User: The target is a glyoxalase from Streptomyces alboflavus. What site does this 85-residue minibinder cover?

Target: MSILKTYARLYADSVEQSLPLLQQLTGSDEPDFRFTDGEVQLVGIGDFLLFAGPPEERAKHMHGSATVVVADLDDLTETLLAAGAVITEAATPAPTGRYLYARHAGGPEVEYVEWTPELVRRVVPR

Starting binder: SKEEDREEIIRLAQEILDKGVNANGGRKLYRLVEENDVTVEEIVEELHKIDPKRDPEFAKKLLSQVLELYKYLEEKEERKKKKKQ

Modelled complex:
Amino acid sequence: MSILKTYARLYADSVEQSLPLLQQLTGSDEPDFRFTDGEVQLVGIGDFLLFAGPPEERAKHMHGSATVVVADLDDLTETLLAAGAVITEAATPAPTGRYLYARHAGGPEVEYVEWTPELVRRVVPR
Amino acid sequence: SKEEDREEIIRLAQEILDKGVNANGGRKLYRLVEENDVTVEEIVEELHKIDPKRDPEFAKKLLSQVLELYKYLEEKEERKKKKKQ
């Protein structure tokens, strides 16, 4: 198991209001990816994952403290369970690959994602 | 052919829904859908015929998200090519 990338999660009203500052802070010209979940836009830029949309809708994503991209979600799951974590949302298809949520023993709830090989090649430095 | 492309579209959609986008299927799905002018609704209707127990709302949502993501990625790639000329 290896961690490929970790995202700080940001919650905002709109991409248009938030993206210019994130572009400036990260030095990134364009997001690495973006797509929509209902009324919420998800935008990956630098090490930020922006969830932008109406307060009630973006709140559905706020239970996760971070988003961590891993090379192998099955290997990660073994490690988590051995350490006493609980899988709170089982592995589920997503446009970027597949994700799960886990709560660490006595601690945070975290989204773990295995990206498609295509997205890894595009986003993760060599 | 058009028939072969439509069969491949359905195969890729099933794979994405059942196994996630772990392989390179998302980009190929997007390109075939664009080339053949197929709608997500048409894909979901065909999937329902194959497996009536499949959740059509989840299928519609995920396939739409895959197409949206790869449209963005393809357009970004094209912008980079134009900047290099």

Model: The site spans an acidic loop and the strand after it (Asp29 to Asp37), a proline-rich loop (Thr92 to Gly97), and a helix carrying Glu118 and Arg122. The binder meets it mainly with helix 4, helped by helix 2 and the loop around its Val21. All structures and outcomes here are computed, not measured, with each effect reflecting how a prediction rates the interface.

User: The starting binder is our working design. Its loop residue Asn22 grazes the target around Thr116, and Leu73 in helix 4 rests on target Arg122. Do N22P and L73M leave binding intact?

Model: Yes, predicted binding is essentially untouched, and the working design stays. Pro22 finds no lasting partner, while Met73 keeps the Arg122 contact and adds a backbone hydrogen bond. Neither original side chain seems essential.

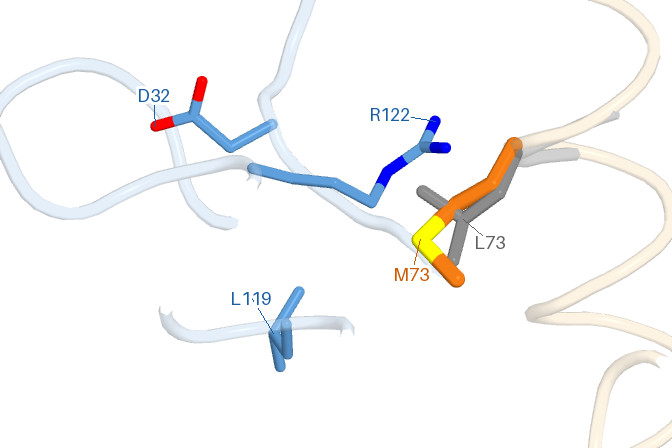
L73M near target Asp32, Leu119 and Arg122, with the old side chain gray, the new one orange and target residues blue. Only one of the repeated predictions is pictured each time, with dashes for its possible hydrogen bonds; the text goes by what most predictions agree on, which may be fewer bonds.

User: Binder Val21 sits against target Pro95 and Thr116, and Arg79 in helix 4 pairs with target Glu30. Is V21F with R79L affinity-enhancing, affinity-reducing or affinity-neutral?

Model: Strongly affinity-reducing, the prediction says. Phe21 lies against target Arg98 and Glu114 instead, and Leu79 cannot form the salt bridge. An oversized ring, the lost charge or both could be responsible.

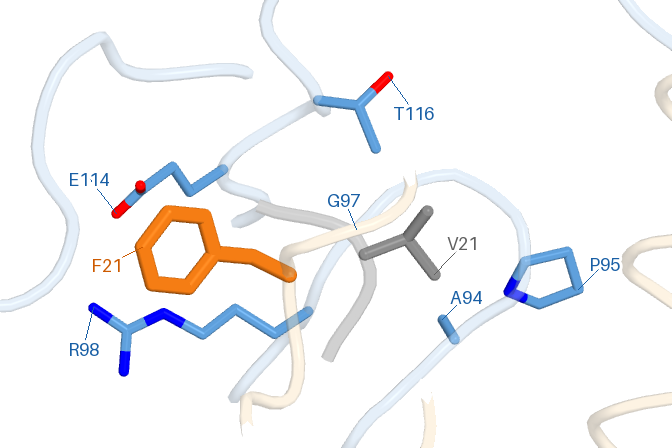
V21F beside target Pro95, Arg98, Glu114 and Thr116.

User: Binder Arg27 forms a salt bridge with target Glu118. Tyr72 in helix 4 covers target Pro31, Phe33 and Arg34, hydrogen-bonding to the Pro31 backbone. If the working design acquires R27Y and Y72E, which way does binding move?

Model: Far downward, most likely, and the prediction cannot place the binder reliably. The edits remove a charge pair and put an acid in place of a ring near acidic target residues. Either could plausibly hurt.

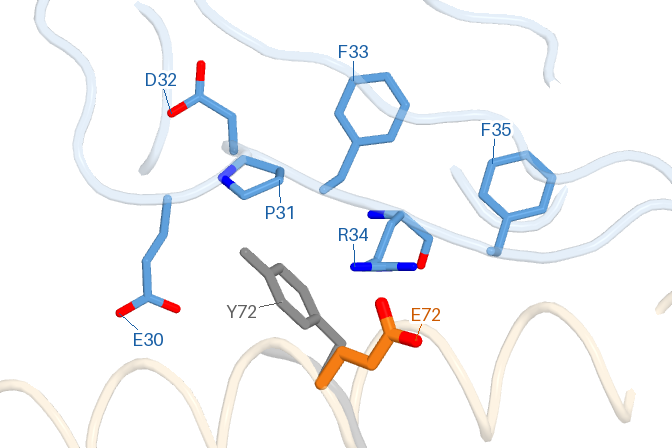
Y72E laid onto the earlier design's pose, near target Pro31, Phe33 and Arg34.

User: Ile16 in binder helix 1 skims target Pro93, while Leu62 in helix 4 nestles against Pro93, Ala94 and Pro95. Does binding rise after I16V and L62Y?

Model: No, it is predicted to fall. Val16 has no stable contact, Tyr62 misses Pro95, and binder Phe58 and Val21 lose target Thr92 and Thr116 respectively. Tyrosine may fit this loop less well than leucine.

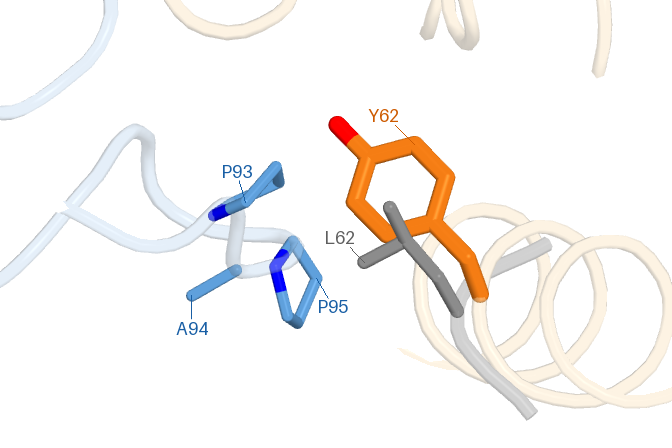
L62Y against target Pro93, Ala94 and Pro95.

User: In helix 4, Glu68 lies on target Phe35 and Thr36, hydrogen-bonding to Thr36's side chain and backbone, and Glu77 pairs with target Arg122. Does binding survive E68N and E77H?

Model: No, predicted binding is badly impaired, with no trustworthy pose to inspect. The shorter asparagine may not reach Thr36, and histidine lacks the negative charge that suits Arg122.

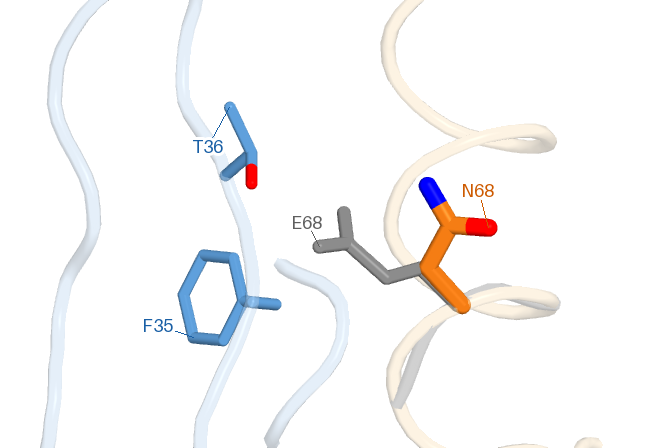
E68N laid onto the earlier design's pose, beside target Phe35 and Thr36.

User: How would you categorise E68A with L73V, at the binder positions touching target Thr36 and Arg122 respectively?

Model: As strongly affinity-reducing in the prediction. Val73 still meets Arg122, but Ala68 only brushes target Arg34. The lost hydrogen bonds to Thr36 are the likelier cause.

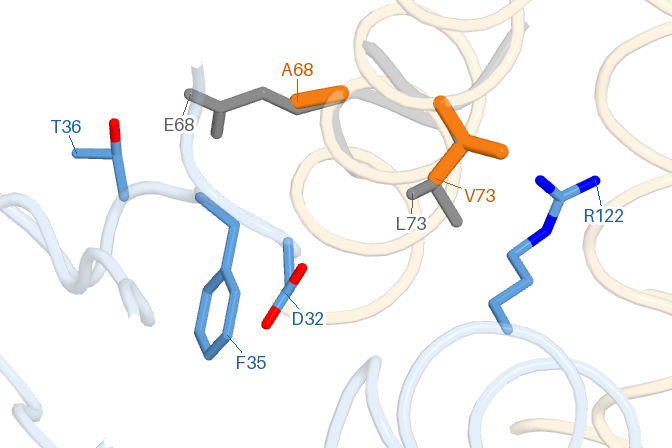
E68A and L73V with target Asp32, Phe35, Thr36 and Arg122.

User: Back in the binder loop, Val21 rests on target Pro95 and Thr116, and Asn22 is only lightly engaged. Where would V21I and N22D send binding?

Model: Sharply downward, most likely. The binder's placement becomes uncertain, so contacts offer no explanation. Extra bulk at 21 or a new charge at 22 might disturb the loop.

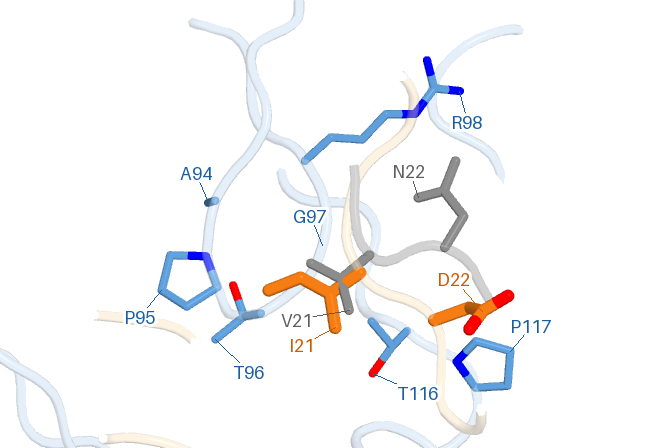
V21I and N22D laid onto the earlier design's pose, near target Pro95, Gly97, Arg98 and Thr116.

User: Binder Ile16 and the loop residue Gly20 both skim target Pro93, and Gly20 also grazes Gly97. Does binding rise with I16V and G20V?

Model: No, it stays flat in the prediction, and neither edit is kept. Neither valine holds a target contact, so these positions look peripheral. That also points to L62Y as the cause when it accompanies I16V.

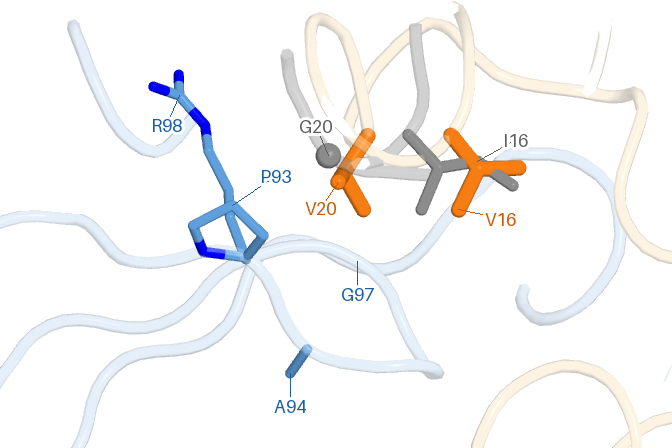
G20V and I16V near target Pro93, Ala94, Gly97 and Arg98.

User: Binder Val21 touches target Pro95 and Thr116, and Lys61 in helix 4 pairs with target Asp37. Do V21P and K61R preserve binding?

Model: Yes, and they improve predicted binding, so this candidate becomes the working design. Pro21 keeps both contacts and adds target Gly97. Arg61 retains the salt bridge, and binder Gln65 gains a hydrogen bond to Asp37. Proline may stiffen the loop in a snug fit, though the credit cannot be divided between the edits.

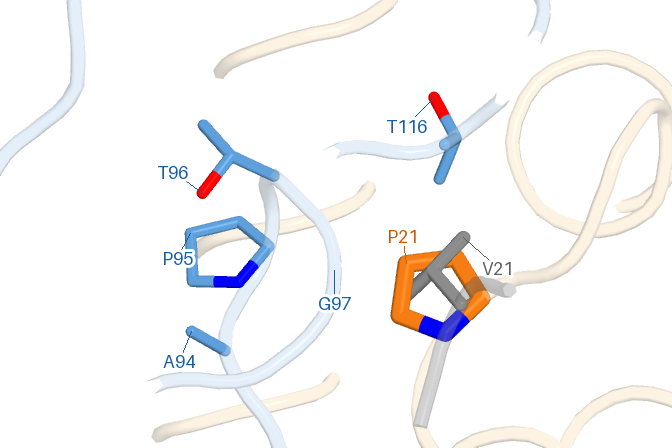
V21P against target Pro95, Gly97 and Thr116.

User: Binder Ala23, in the loop, now touches target Pro117. Leu69 in helix 4 sits among target Phe33, Pro95 and Thr96. Which category fits A23V with L69G?

Model: Affinity-reducing, by a large predicted margin. Val23 loses Pro117, Gly69 hardly reaches the target, and binder Phe58, Leu62 and Leu73 each lose packing. Glycine probably leaves a hole in the hydrophobic centre and loosens the helix, though A23V may contribute.

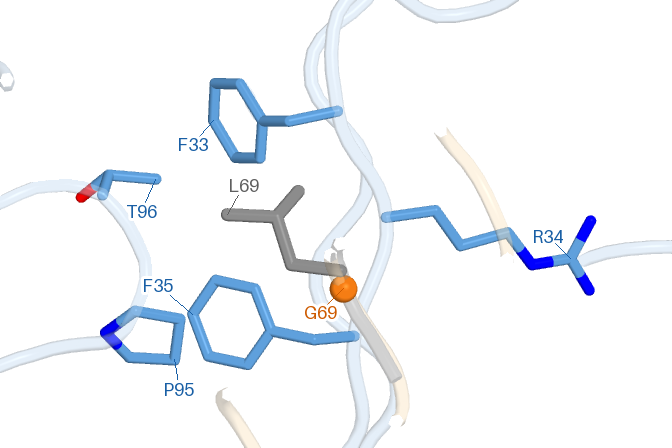
L69G near target Phe33, Phe35, Pro95 and Thr96.

User: Binder Asn22 just brushes target Thr116, and Leu73 leans on target Arg122. Suppose the working design takes N22Q and L73V: which way does binding go?

Model: Probably nowhere, so the working design stands. Gln22 has no regular partner and Val73 keeps Arg122. Elsewhere, a hydrogen bond from binder Tyr70 to target Glu118 appears while some packing goes. Valine seems tolerated at 73, strengthening the case against E68A in their joint candidate.

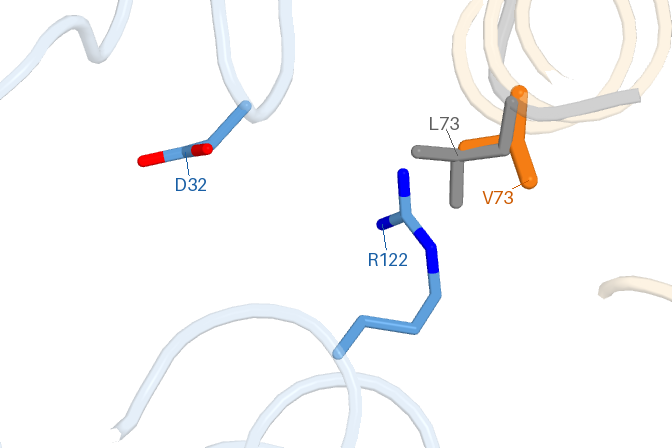
L73V near target Asp32 and Arg122.

User: Binder Ala23 rests on target Pro117, and Tyr72 lies over target Pro31, Phe33 and Arg34, with its hydrogen bond to Pro31. Does binding rise after A23D and Y72F?

Model: Yes, it is predicted to rise, and both edits join the working design. Asp23 keeps Pro117, hydrogen-bonds to the backbone of target Glu118 and forms a salt bridge with target Arg121. Phe72 keeps the ring's packing without the hydrogen bond, suggesting the hydroxyl is dispensable. Asp23's new bonds are a plausible source of the gain, but neither edit appears alone.

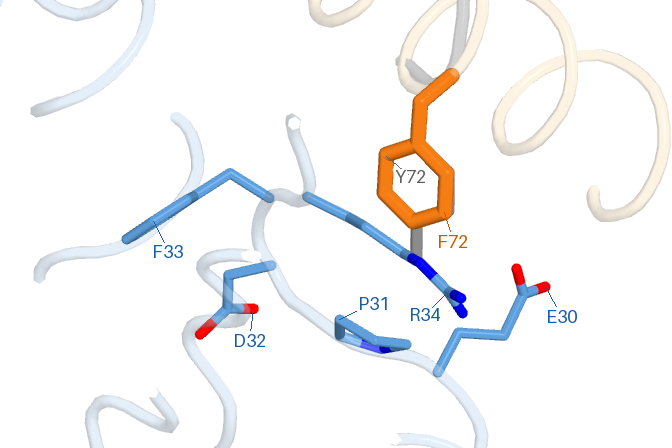
Y72F over target Pro31, Phe33 and Arg34.

User: Gln65 in helix 4 fits between target Phe35 and Pro95, hydrogen-bonding to Asp37 and the Thr36 backbone. Binder Glu77 pairs with target Arg122. Is binding intact after Q65R and E77Y?

Model: No, the prediction shows it weakened. Arg65 gains a salt bridge to Asp37 but gives up the backbone bond. Tyr77 disengages, and binder Phe58 and Leu69 lose target Pro93 and Phe33 respectively. The new charge pair apparently cannot cover those losses.

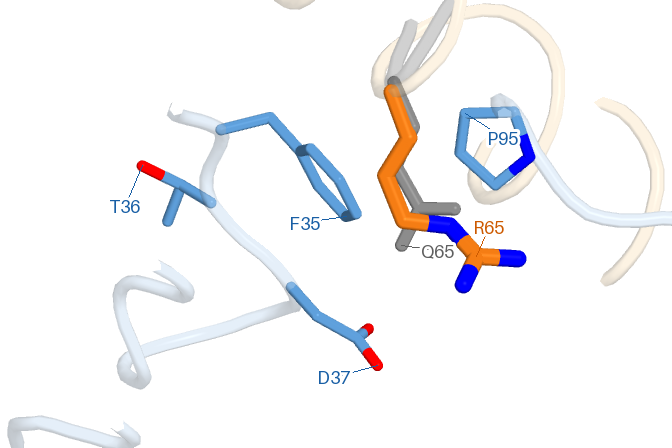
Q65R among target Phe35, Thr36, Asp37 and Pro95.

User: Binder Arg27 pairs with target Glu118, and Glu68 hydrogen-bonds to target Thr36. How do R27V and E68Y classify?

Model: As heavily affinity-reducing in the prediction. Val27 scarcely reaches Glu118, and Tyr68 lies along target Arg34 to Thr36 without the hydrogen bonds. Binder Glu77 also loses target Arg122. Packing seems a poor substitute for these polar links.

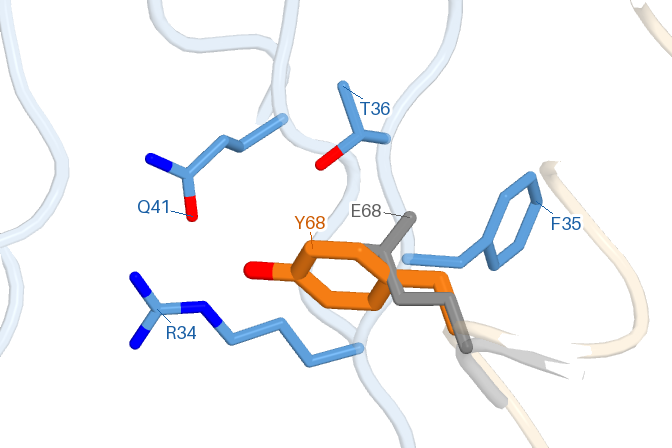
E68Y beside target Arg34, Phe35, Thr36 and Gln41.

User: Binder Pro21 meets target Pro95, Gly97 and Thr116. Lys76 in helix 4 touches target Glu30, hydrogen-bonds to the Pro31 backbone and pairs with Asp32. What direction would binding take with P21S and K76Y?

Model: Steeply downward, most likely. Ser21 keeps only faint contact, while Tyr76 leans on target Glu30 and Arg122 without lysine's polar bonds. A looser loop and a lost positive charge beside an acidic patch could each matter.

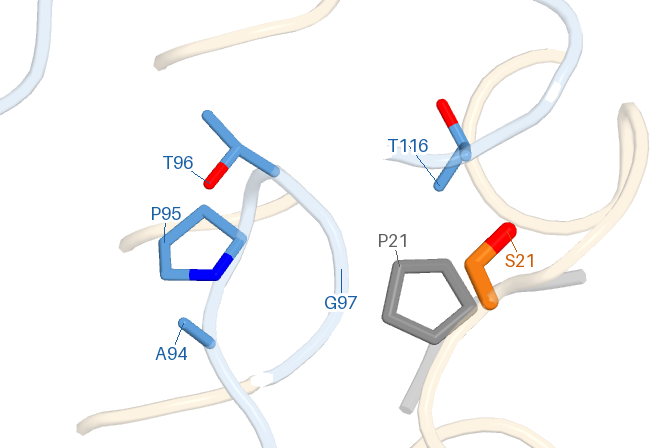
P21S near target Pro95, Gly97 and Thr116.

User: Binder Gln65 touches target Phe35 and Pro95 and bonds to Thr36 and Asp37. Lys83, late in helix 4, pairs with target Asp29. Do Q65Y and K83H raise binding?

Model: No, predicted binding drops a long way. Tyr65 hydrogen-bonds to Asp37 and the backbone of target Gly38, but loses Phe35 and the Thr36 backbone bond. His83 lets go of Asp29. Both replacements at 65 forfeit that backbone bond, hinting that it matters, though each comes with a lost salt bridge elsewhere.

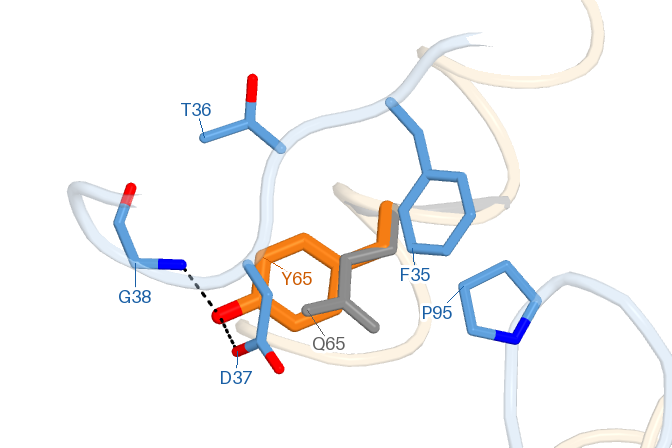
Q65Y among target Phe35, Thr36, Asp37, Gly38 and Pro95.

User: Leu17 in binder helix 1 grazes target Pro93, and Leu62 sits on Pro93, Ala94 and Pro95. Do L17F and L62Y leave binding intact?

Model: No, they are predicted to impair it severely. Both new rings keep the old contacts, yet binder Phe58 loses target Thr92 and Pro93. Phe58 slips in both candidates with Tyr62, suggesting that the larger side chain crowds its neighbour. Phe17 may add to the strain.

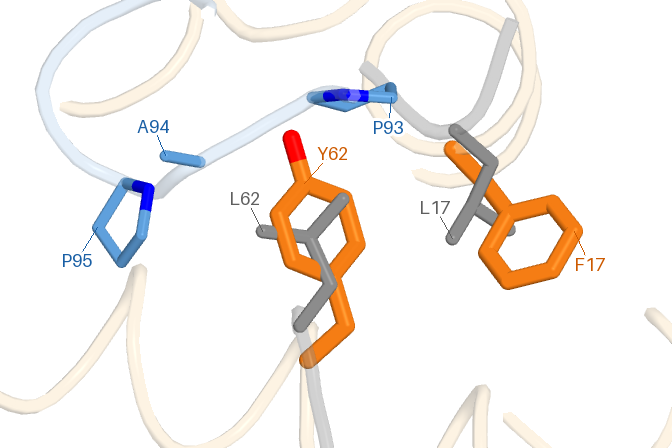
L62Y and L17F beside target Pro93, Ala94 and Pro95.

User: Which design is best overall?

Model: The working design, carrying V21P, A23D, K61R and Y72F. It is predicted to bind better than the start, and its modelled interface is confident.

Final binder: SKEEDREEIIRLAQEILDKGPNDNGGRKLYRLVEENDVTVEEIVEELHKIDPKRDPEFAKRLLSQVLELYKFLEEKEERKKKKKQ

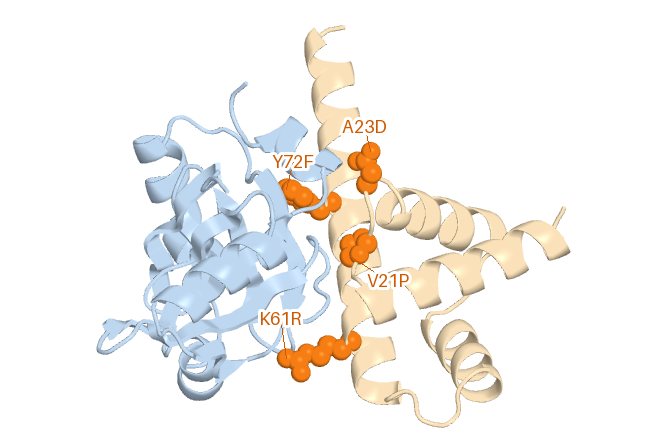
The whole final complex, target pale blue and binder pale orange, with side chains that differ from the start as orange spheres.

User: What does this target want from a binder?

Model: The predictions favor a closely fitted hydrophobic centre, although paired edits make each position's role an inference. Binder Phe58, Leu62, Val66 and Leu69 cover the target's proline-rich loop, compact Pro21 fits against Pro95 and Thr116, and an aromatic ring at 72 lies over Pro31 and Phe33. Binder Gln65 and Glu68 supply hydrogen bonds to target Thr36.

Around that centre, they favor complementary charges. Binder Arg27, Arg61, Lys76, Arg79 and Lys83 face target Glu118, Asp37, Asp32, Glu30 and Asp29 respectively, while binder Asp23 and Glu77 face target Arg121 and Arg122. Binder positions 16, 20 and 73 look more forgiving of the edits tried.

They disfavor extra bulk at binder positions 21 and 62, stripping the side chain from 69, giving up the Thr36 hydrogen bonds, and trading salt bridges for uncharged side chains.